Interviewer: The target is a GIY-YIG nuclease family protein from Aliarcobacter butzleri.

Target sequence: MAPNIKKIEEKNLTLYFNNFNNNRRLLNKENISTIENNLKGVYELSSNEKIFYPFAENKVIYIGSSNNLKKRLKTYTSKTAHTNDIKNFIKDNEKIYFRIIKTFDYQEYEKKLIDTFINLYGDLPRLNTQRILKEFIIAK

Starting minibinder: MSEYERRARQLLERFRYYSRRRDEEGMERYANALIEAAREFGIEELRPFYDGDYPLDYIADSVERVLRAM

Backbone model:
Amino acid sequence: MAPNIKKIEEKNLTLYFNNFNNNRRLLNKENISTIENNLKGVYELSSNEKIFYPFAENKVIYIGSSNNLKKRLKTYTSKTAHTNDIKNFIKDNEKIYFRIIKTFDYQEYEKKLIDTFINLYGDLPRLNTQRILKEFIIAK
Amino acid sequence: MSEYERRARQLLERFRYYSRRRDEEGMERYANALIEAAREFGIEELRPFYDGDYPLDYIADSVERVLRAM
């Protein structure tokens, strides 16, 4: 599986991430406020600390999508909710950054980003795997 | 904490995450990453794993034992 992925030109595998032409911005209310209302797209969260994935290290911690990027990203700045693993991670880390891609096909684009990340790094982004709690609980 | 120790602790934690989920593919990926880290940093106690085919949990347990000695 991994050897076959290496045969697929690495440049082509990073193409979807290259559409993040904007620089990463600190995840805070001020920066989020500049996002258009009801904007559909994908987003990437990254930390200031590297994470050791199986094939390589990376600072990316989460990849997601939404029909309203501003509203979704605002949920990560709330200090009143701790039922979300991403919010707990942000609370424990001093600096989290984000970037976005505007796209109407945000669910398909999200899948392509995640598939590409797995091929390059050997696992889902660290916080994406923690969102599969329902399946884990049911299997027991 | 050494660079090896920091890296191995993260990899081991995620190995255990997949072990609890009975995800052998995830376990194997992180076991291979643990072996690669040991090779990169020259961890002699783990040298038998560099070229062997060992049970995944045995590899992880051996790494944990090395880390506890640090």
């Amino acid at each position: 599986m991994a050897p076959n992925i290496k045969k697929i030109e690495e440049k082509n595998l990073t193409l979807y991430f290259n559409n993040f032409n904007n620089n990463r911005r600190l995840l805070n209310k001020e920066n989020i406020s500049t996002i258009e209302n009801n904007l559909k797209g994908v987003y990437e969260l990254s930390s200031n600390e590297k994470i050791f994935y199986p094939f390589a290290e990376n600072k990316v911690i989460y990849i997601g999508s939404s029909n309203n990027l501003k509203k979704r990203l605002k949920t990560y700045t709330s200090k009143t909710a701790h039922t979300n693993d991403i919010k707990n991670f942000i609370k424990d880390n001093e600096k989290i950054y984000f970037r976005i891609i505007k796209t109407f096909d945000y669910q398909e684009y999200e899948k392509k980003l995640i598939d590409t990340f797995i091929n390059l790094y050997g696992d889902l982004p660290r916080l994406n795997t923690q969102r599969i709690l329902k399946e884990f609980i049911i299997a027991k | 904490m050494s660079e090896y120790e920091r890296r191995a602790r993260q990899l081991l934690e995620r190995f255990r995450y997949y072990s609890r989920r009975r995800d052998e593919e995830g376990m194997e990926r992180y076991a291979n990453a643990l072996i690669e880290a040991a090779r990169e940093f020259g961890i002699e106690e783990l040298r038998p794993f560099y070229d062997g085919d060992y049970p995944l949990d045995y590899i992880a347990d051996s790494v944990e034992r090395v880390l506890r000695a640090m």

Designer: Every structure and binding outcome here is a computational prediction, not an experimental measurement.

Interviewer: Round one pairs R20E with Y30L on the binder. What happens?

Designer: Predicted binding is much weaker. In the starting design, Tyr30 on helix 2 rests against the target's Pro54 and Asp123 and hydrogen-bonds to its Asp123 and Arg126. Binder Arg20, on helix 1, has no lasting contact. The variant cannot be placed reliably on the target. Leucine's lack of a hydroxyl is a plausible cause, but this round cannot separate the edits. The starting design remains the parent, the best design so far and the one that receives the next edit.

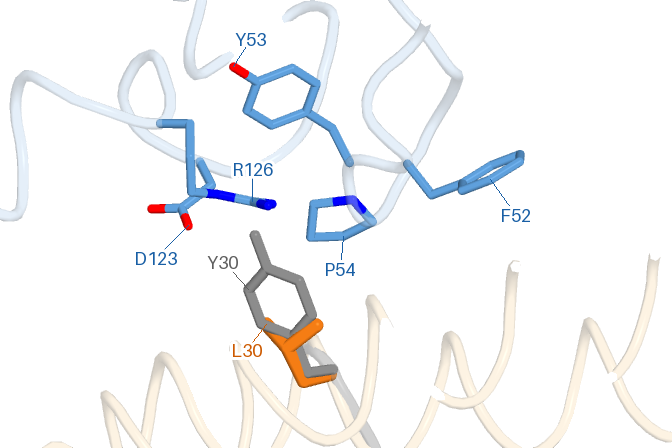
Y30L laid onto the parent's pose, with the old side chain gray, the new one orange, and target Phe52, Tyr53, Pro54, Asp123 and Arg126 blue. Here and below, any dashes link polar atoms that lie close in one sampled model; some don't hold up in repeat predictions, and the text doesn't count them.

Interviewer: What does L11F do?

Designer: It gives a poorer predicted binder. Leu11, on the binder's helix 1, sits against target Phe52. Phenylalanine keeps that contact and also reaches target Tyr53 and Pro54, but the binder shifts. Its Arg29 lets go of target Pro54 and the Gly122 backbone, and its Tyr30 loses the hydrogen bond to target Arg126. The larger ring seems to gain contacts at the expense of helix 2, so Leu11 stays.

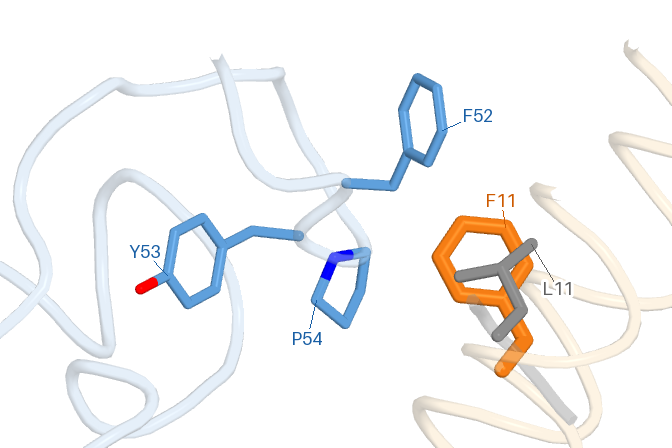
L11F beside target Phe52, Tyr53 and Pro54.

Interviewer: And R20K?

Designer: Predicted binding is about the same. The pose moves, but neither arginine nor lysine at this helix 1 position engages the target consistently, and the positive charge is preserved. The parent is kept.

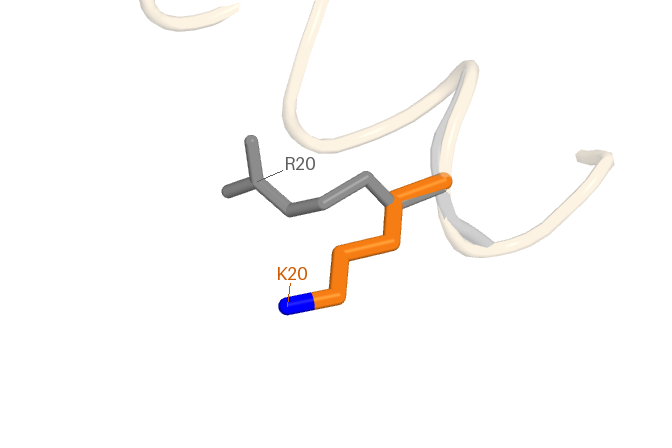
R20K with the old binder laid onto the new pose and no target residue near enough to draw.

Interviewer: Round four is Y30M. How does it fare?

Designer: This is a much poorer predicted binder. Methionine still lies against target Pro54 and Asp123, but tyrosine's hydrogen bonds are gone and the binder settles differently. Its Leu11 reaches target Pro54, its Tyr17 hydrogen-bonds to target Thr129, and its Arg29 trades contacts with target Pro54 and Gly122 for a salt bridge to Asp123. Binder Gln10 also loses its hydrogen bond to the backbone of target Phe52. I infer that nonpolar contact alone is not enough at position 30.

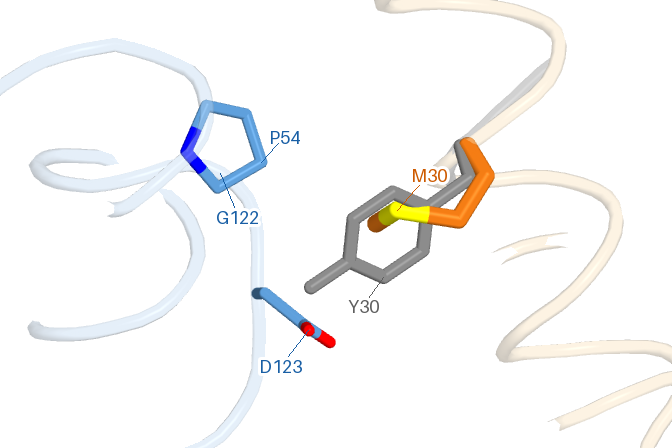
Y30M near target Pro54, Gly122 and Asp123, with the old binder laid onto the new pose.

Interviewer: What about Y30V?

Designer: Predicted binding is far weaker than the parent's, and no dependable complex emerges. Valine is short and branched, so it probably cannot fill the ring's space against target Pro54, and its side chain cannot hydrogen-bond to target Asp123 or Arg126.

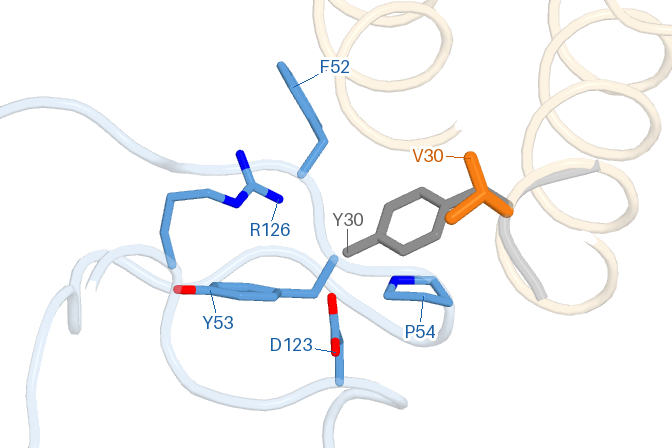
Y30V placed in the parent's pose, among target residues including Pro54, Asp123 and Arg126.

Interviewer: How does Y30E compare with the parent?

Designer: It is a far poorer predicted binder, with a placement too uncertain to show new contacts. Glutamate is polar, but it lacks the ring and would bring a negative charge toward target Asp123, where tyrosine offers a neutral hydroxyl. Repulsion may add to the cost of losing tyrosine.

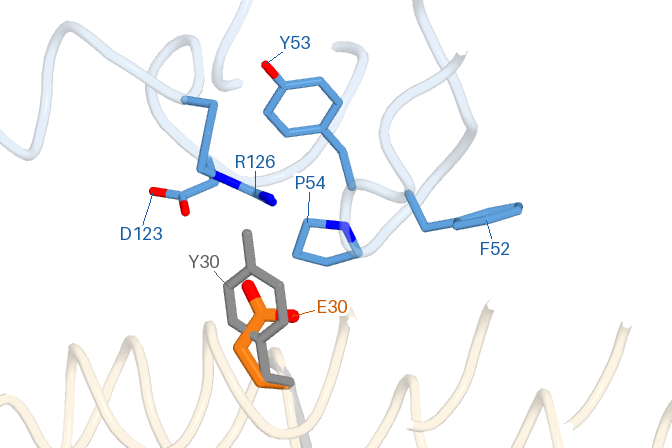
Y30E overlaid on the parent's pose, near target Phe52, Tyr53, Pro54, Asp123 and Arg126.

Interviewer: Round seven combines R7V and R14Y. What is the result?

Designer: Predicted binding is weaker. Both sites are on the binder's helix 1. Val7 touches target Phe52, as Arg7 does. Tyr14 still leans on target Arg126 and removes a close pairing of positive charges, but it loses Arg14's hydrogen bond to that residue's backbone. The pose shifts, bringing binder Tyr17 against target Leu133. The lost bond may outweigh the relief from repulsion, although either edit could be responsible. Neither is kept.

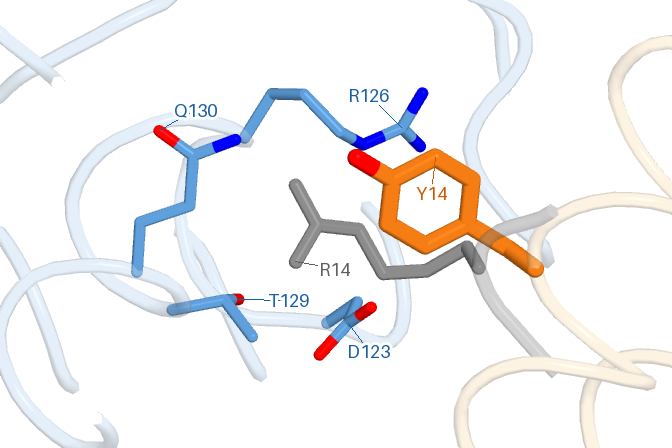
R14Y with target Asp123, Arg126, Thr129 and Gln130.

Interviewer: What comes of R7Y with Q10W?

Designer: The pair makes a much poorer predicted binder. In the parent, Arg7 and Gln10 on helix 1 lie against target Phe52, and Gln10 hydrogen-bonds to its backbone. The variant has no trustworthy pose. Introducing large aromatic side chains together might crowd that patch, but I cannot assign the loss to either one.

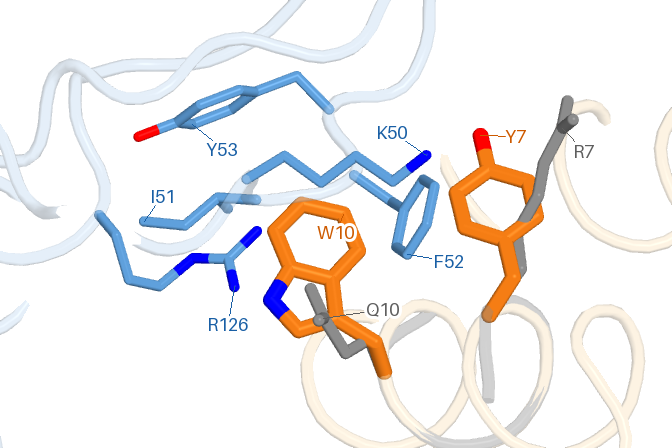
R7Y and Q10W laid onto the parent's pose, with target Lys50, Ile51, Phe52, Tyr53 and Arg126.

Interviewer: And Y18H together with Y30V?

Designer: Predicted binding is much weaker, and the binder's position is unresolved. The parent's Tyr18, on helix 1, touches and hydrogen-bonds to target Asp123, as its Tyr30 does, so both edits disturb the same spot. Since Y30V alone already causes a large loss, this says little about histidine at position 18.

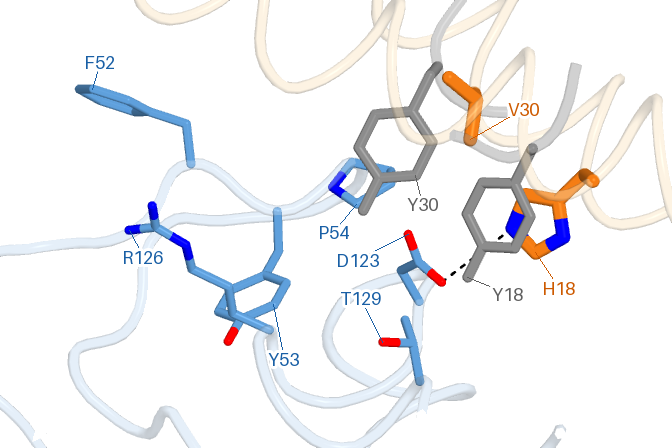
Y18H and Y30V with target residues including Pro54, Asp123, Arg126 and Thr129.

Interviewer: Round ten has Q10W and Y18K. Where does that land?

Designer: Predicted binding is essentially unchanged. Binder Trp10 preserves the contact and backbone hydrogen bond with target Phe52 while also reaching target Ile51 and Arg126. Binder Lys18 replaces tyrosine's contacts with a salt bridge to target Asp123. Elsewhere, the binder's Arg29 meets target Phe55, and its Tyr30 loses the bond to target Arg126.

Each new side chain may cover the old one's role, or a gain may offset a loss. Tryptophan can evidently be accommodated here, which suggests that round eight's problem is R7Y or the combination. The parent stays.

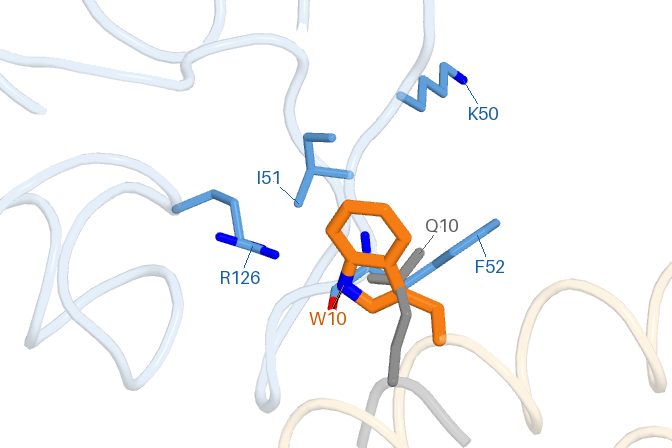
Q10W beside target Lys50, Ile51, Phe52 and Arg126.

Interviewer: What happens with R29E?

Designer: The result is a far poorer predicted binder. Arg29, on the binder's helix 2, lies along target Pro54 and hydrogen-bonds to the backbone of target Gly122. With glutamate, no convincing arrangement appears. It is shorter, cannot donate that bond, and would put a negative charge near target Asp123, any of which could contribute.

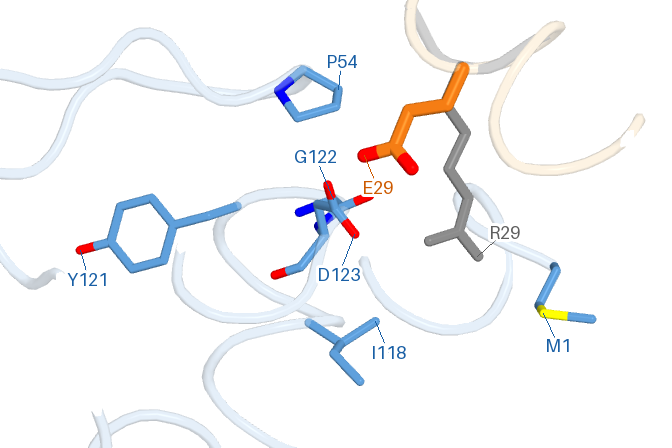
R29E set into the parent's pose, with target residues including Pro54, Tyr121, Gly122 and Asp123.

Interviewer: How does Y30I turn out?

Designer: Predicted binding is far weaker, with no reliable pose to inspect. Isoleucine supplies hydrophobic bulk, but neither the flat ring that meets target Pro54 nor the hydroxyl that bonds to target Asp123 and Arg126. That fits the inference from methionine.

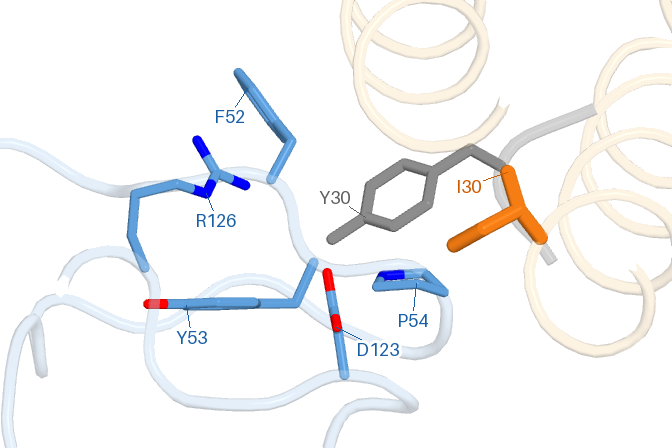
Y30I with target Phe52, Tyr53, Pro54, Asp123 and Arg126.

Interviewer: Round thirteen is A33Y. What does it do?

Designer: It makes the design a much poorer predicted binder. Ala33, on the binder's helix 2, touches target Pro54 with only a methyl group for a side chain. The variant finds no clear seat on the target. The surfaces probably approach too closely here to admit a tyrosine ring.

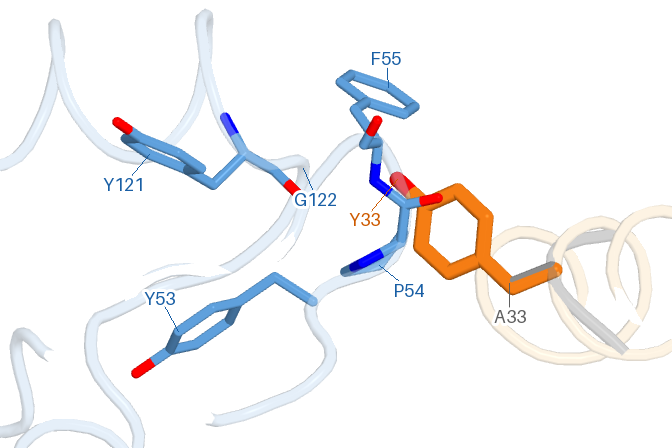
A33Y laid onto the parent's pose, near target Tyr53, Pro54, Phe55, Tyr121 and Gly122.

Interviewer: And Y30A?

Designer: Predicted binding is much weaker, and the complex is too uncertain to interpret. Alanine removes the ring and hydroxyl together, presumably leaving a gap beside target Pro54 and Asp123. Because it is so small, crowding is unlikely to be the common explanation for the losses at this position.

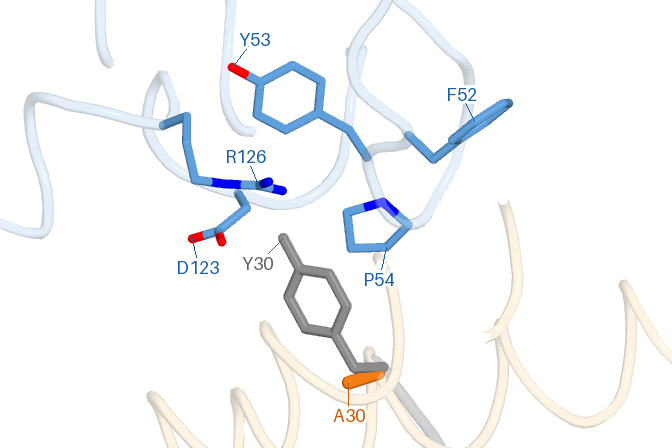
Y30A superimposed on the parent's pose, with target residues including Pro54, Asp123 and Arg126.

Interviewer: What is the outcome of Y30R?

Designer: It too is a far poorer predicted binder, without a well-defined pose. Arginine could in principle pair with target Asp123, but it would also approach the positive target Arg126. Tyrosine's neutral hydroxyl can donate and accept hydrogen bonds, which may suit a site flanked by opposite charges. The starting design is still the parent.

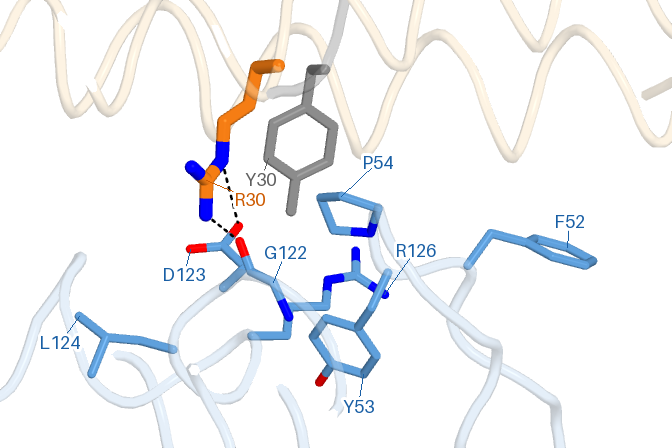
Y30R among target residues including Pro54, Gly122, Asp123 and Arg126.

Interviewer: Round sixteen combines E28R and P48R. How does it fare?

Designer: Predicted binding is stronger, and this variant becomes the parent. Binder position 28 is on helix 2 and position 48 is in a loop. Neither has a persistent target contact before or after, so direct contacts do not explain the gain. The added positive charge or a change in the loop's flexibility might matter, but that is speculation, and neither edit can be credited alone.

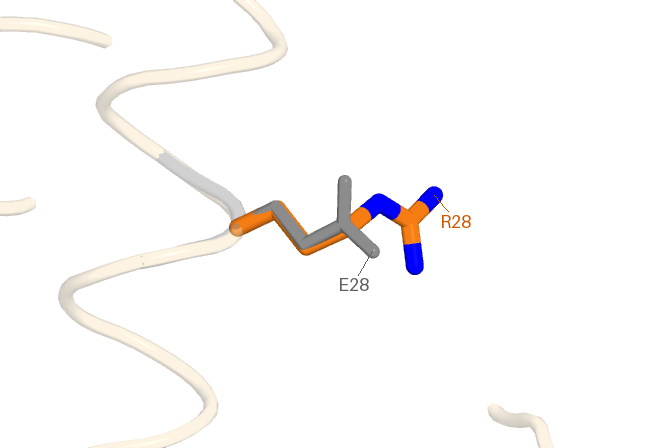
E28R with the old binder laid onto the new pose and no target residue close enough to show.

Interviewer: What does G26L do on that parent?

Designer: It yields a better predicted binder and is carried forward. Gly26, on the binder's helix 2, makes no sustained contact, whereas leucine reaches target Asp123. The pose adjusts, so that binder Arg29 meets target Phe55 and binder Arg14 loses a salt bridge it makes to target Asp123 in this parent. Leucine may fill unused space at the interface, and it generally favors a helix more than glycine does.

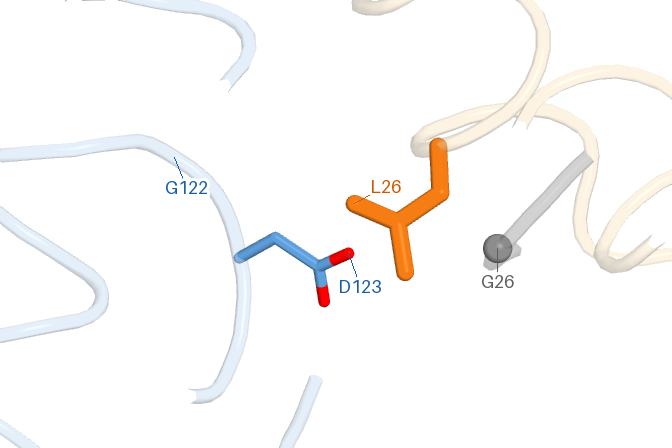
G26L beside target Gly122 and Asp123.

Interviewer: Which design is best overall?

Designer: The one carrying G26L, E28R and P48R. It is a far better predicted binder than the start, and its interface is modelled with confidence.

Final sequence: MSEYERRARQLLERFRYYSRRRDEELMRRYANALIEAAREFGIEELRRFYDGDYPLDYIADSVERVLRAM

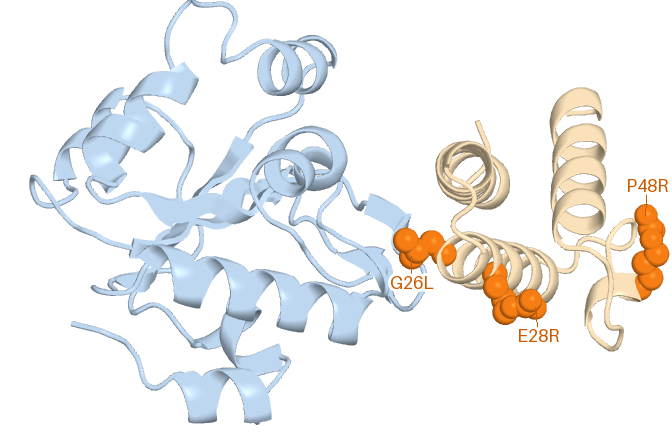
The whole final complex, with the target pale blue, the binder pale orange, and side chains that differ from the start as orange spheres.

Interviewer: What does this target want from a binder?

Designer: The predictions favor a pair of helices covering the target's Phe52, Pro54, Asp123 and Arg126. The clearest preference is for tyrosine at binder position 30, which combines a flat ring with a hydrogen-bonding tip. Nearby on the binder, they favor Arg29 reaching the backbone of target Gly122, a small Ala33 against target Pro54, and Leu26 against target Asp123.

On helix 1, the binder's Arg7, Gln10 and Leu11 gather around target Phe52, its Arg14 lies against target Arg126, and its Tyr18 bonds to target Asp123. Tryptophan at 10 and lysine at 18 are tolerated together, apparently because they keep the same polar partners. Arginines at binder positions 28 and 48 are favored as a pair, for unclear reasons.

The predictions argue against replacing the binder's Tyr30, reversing the charge at 29, or putting an aromatic ring at 11 or 33. They also disfavor R7V with R14Y, and R7Y with Q10W. An edit that touches more of the target can still weaken predicted binding, so check what its neighbors lose.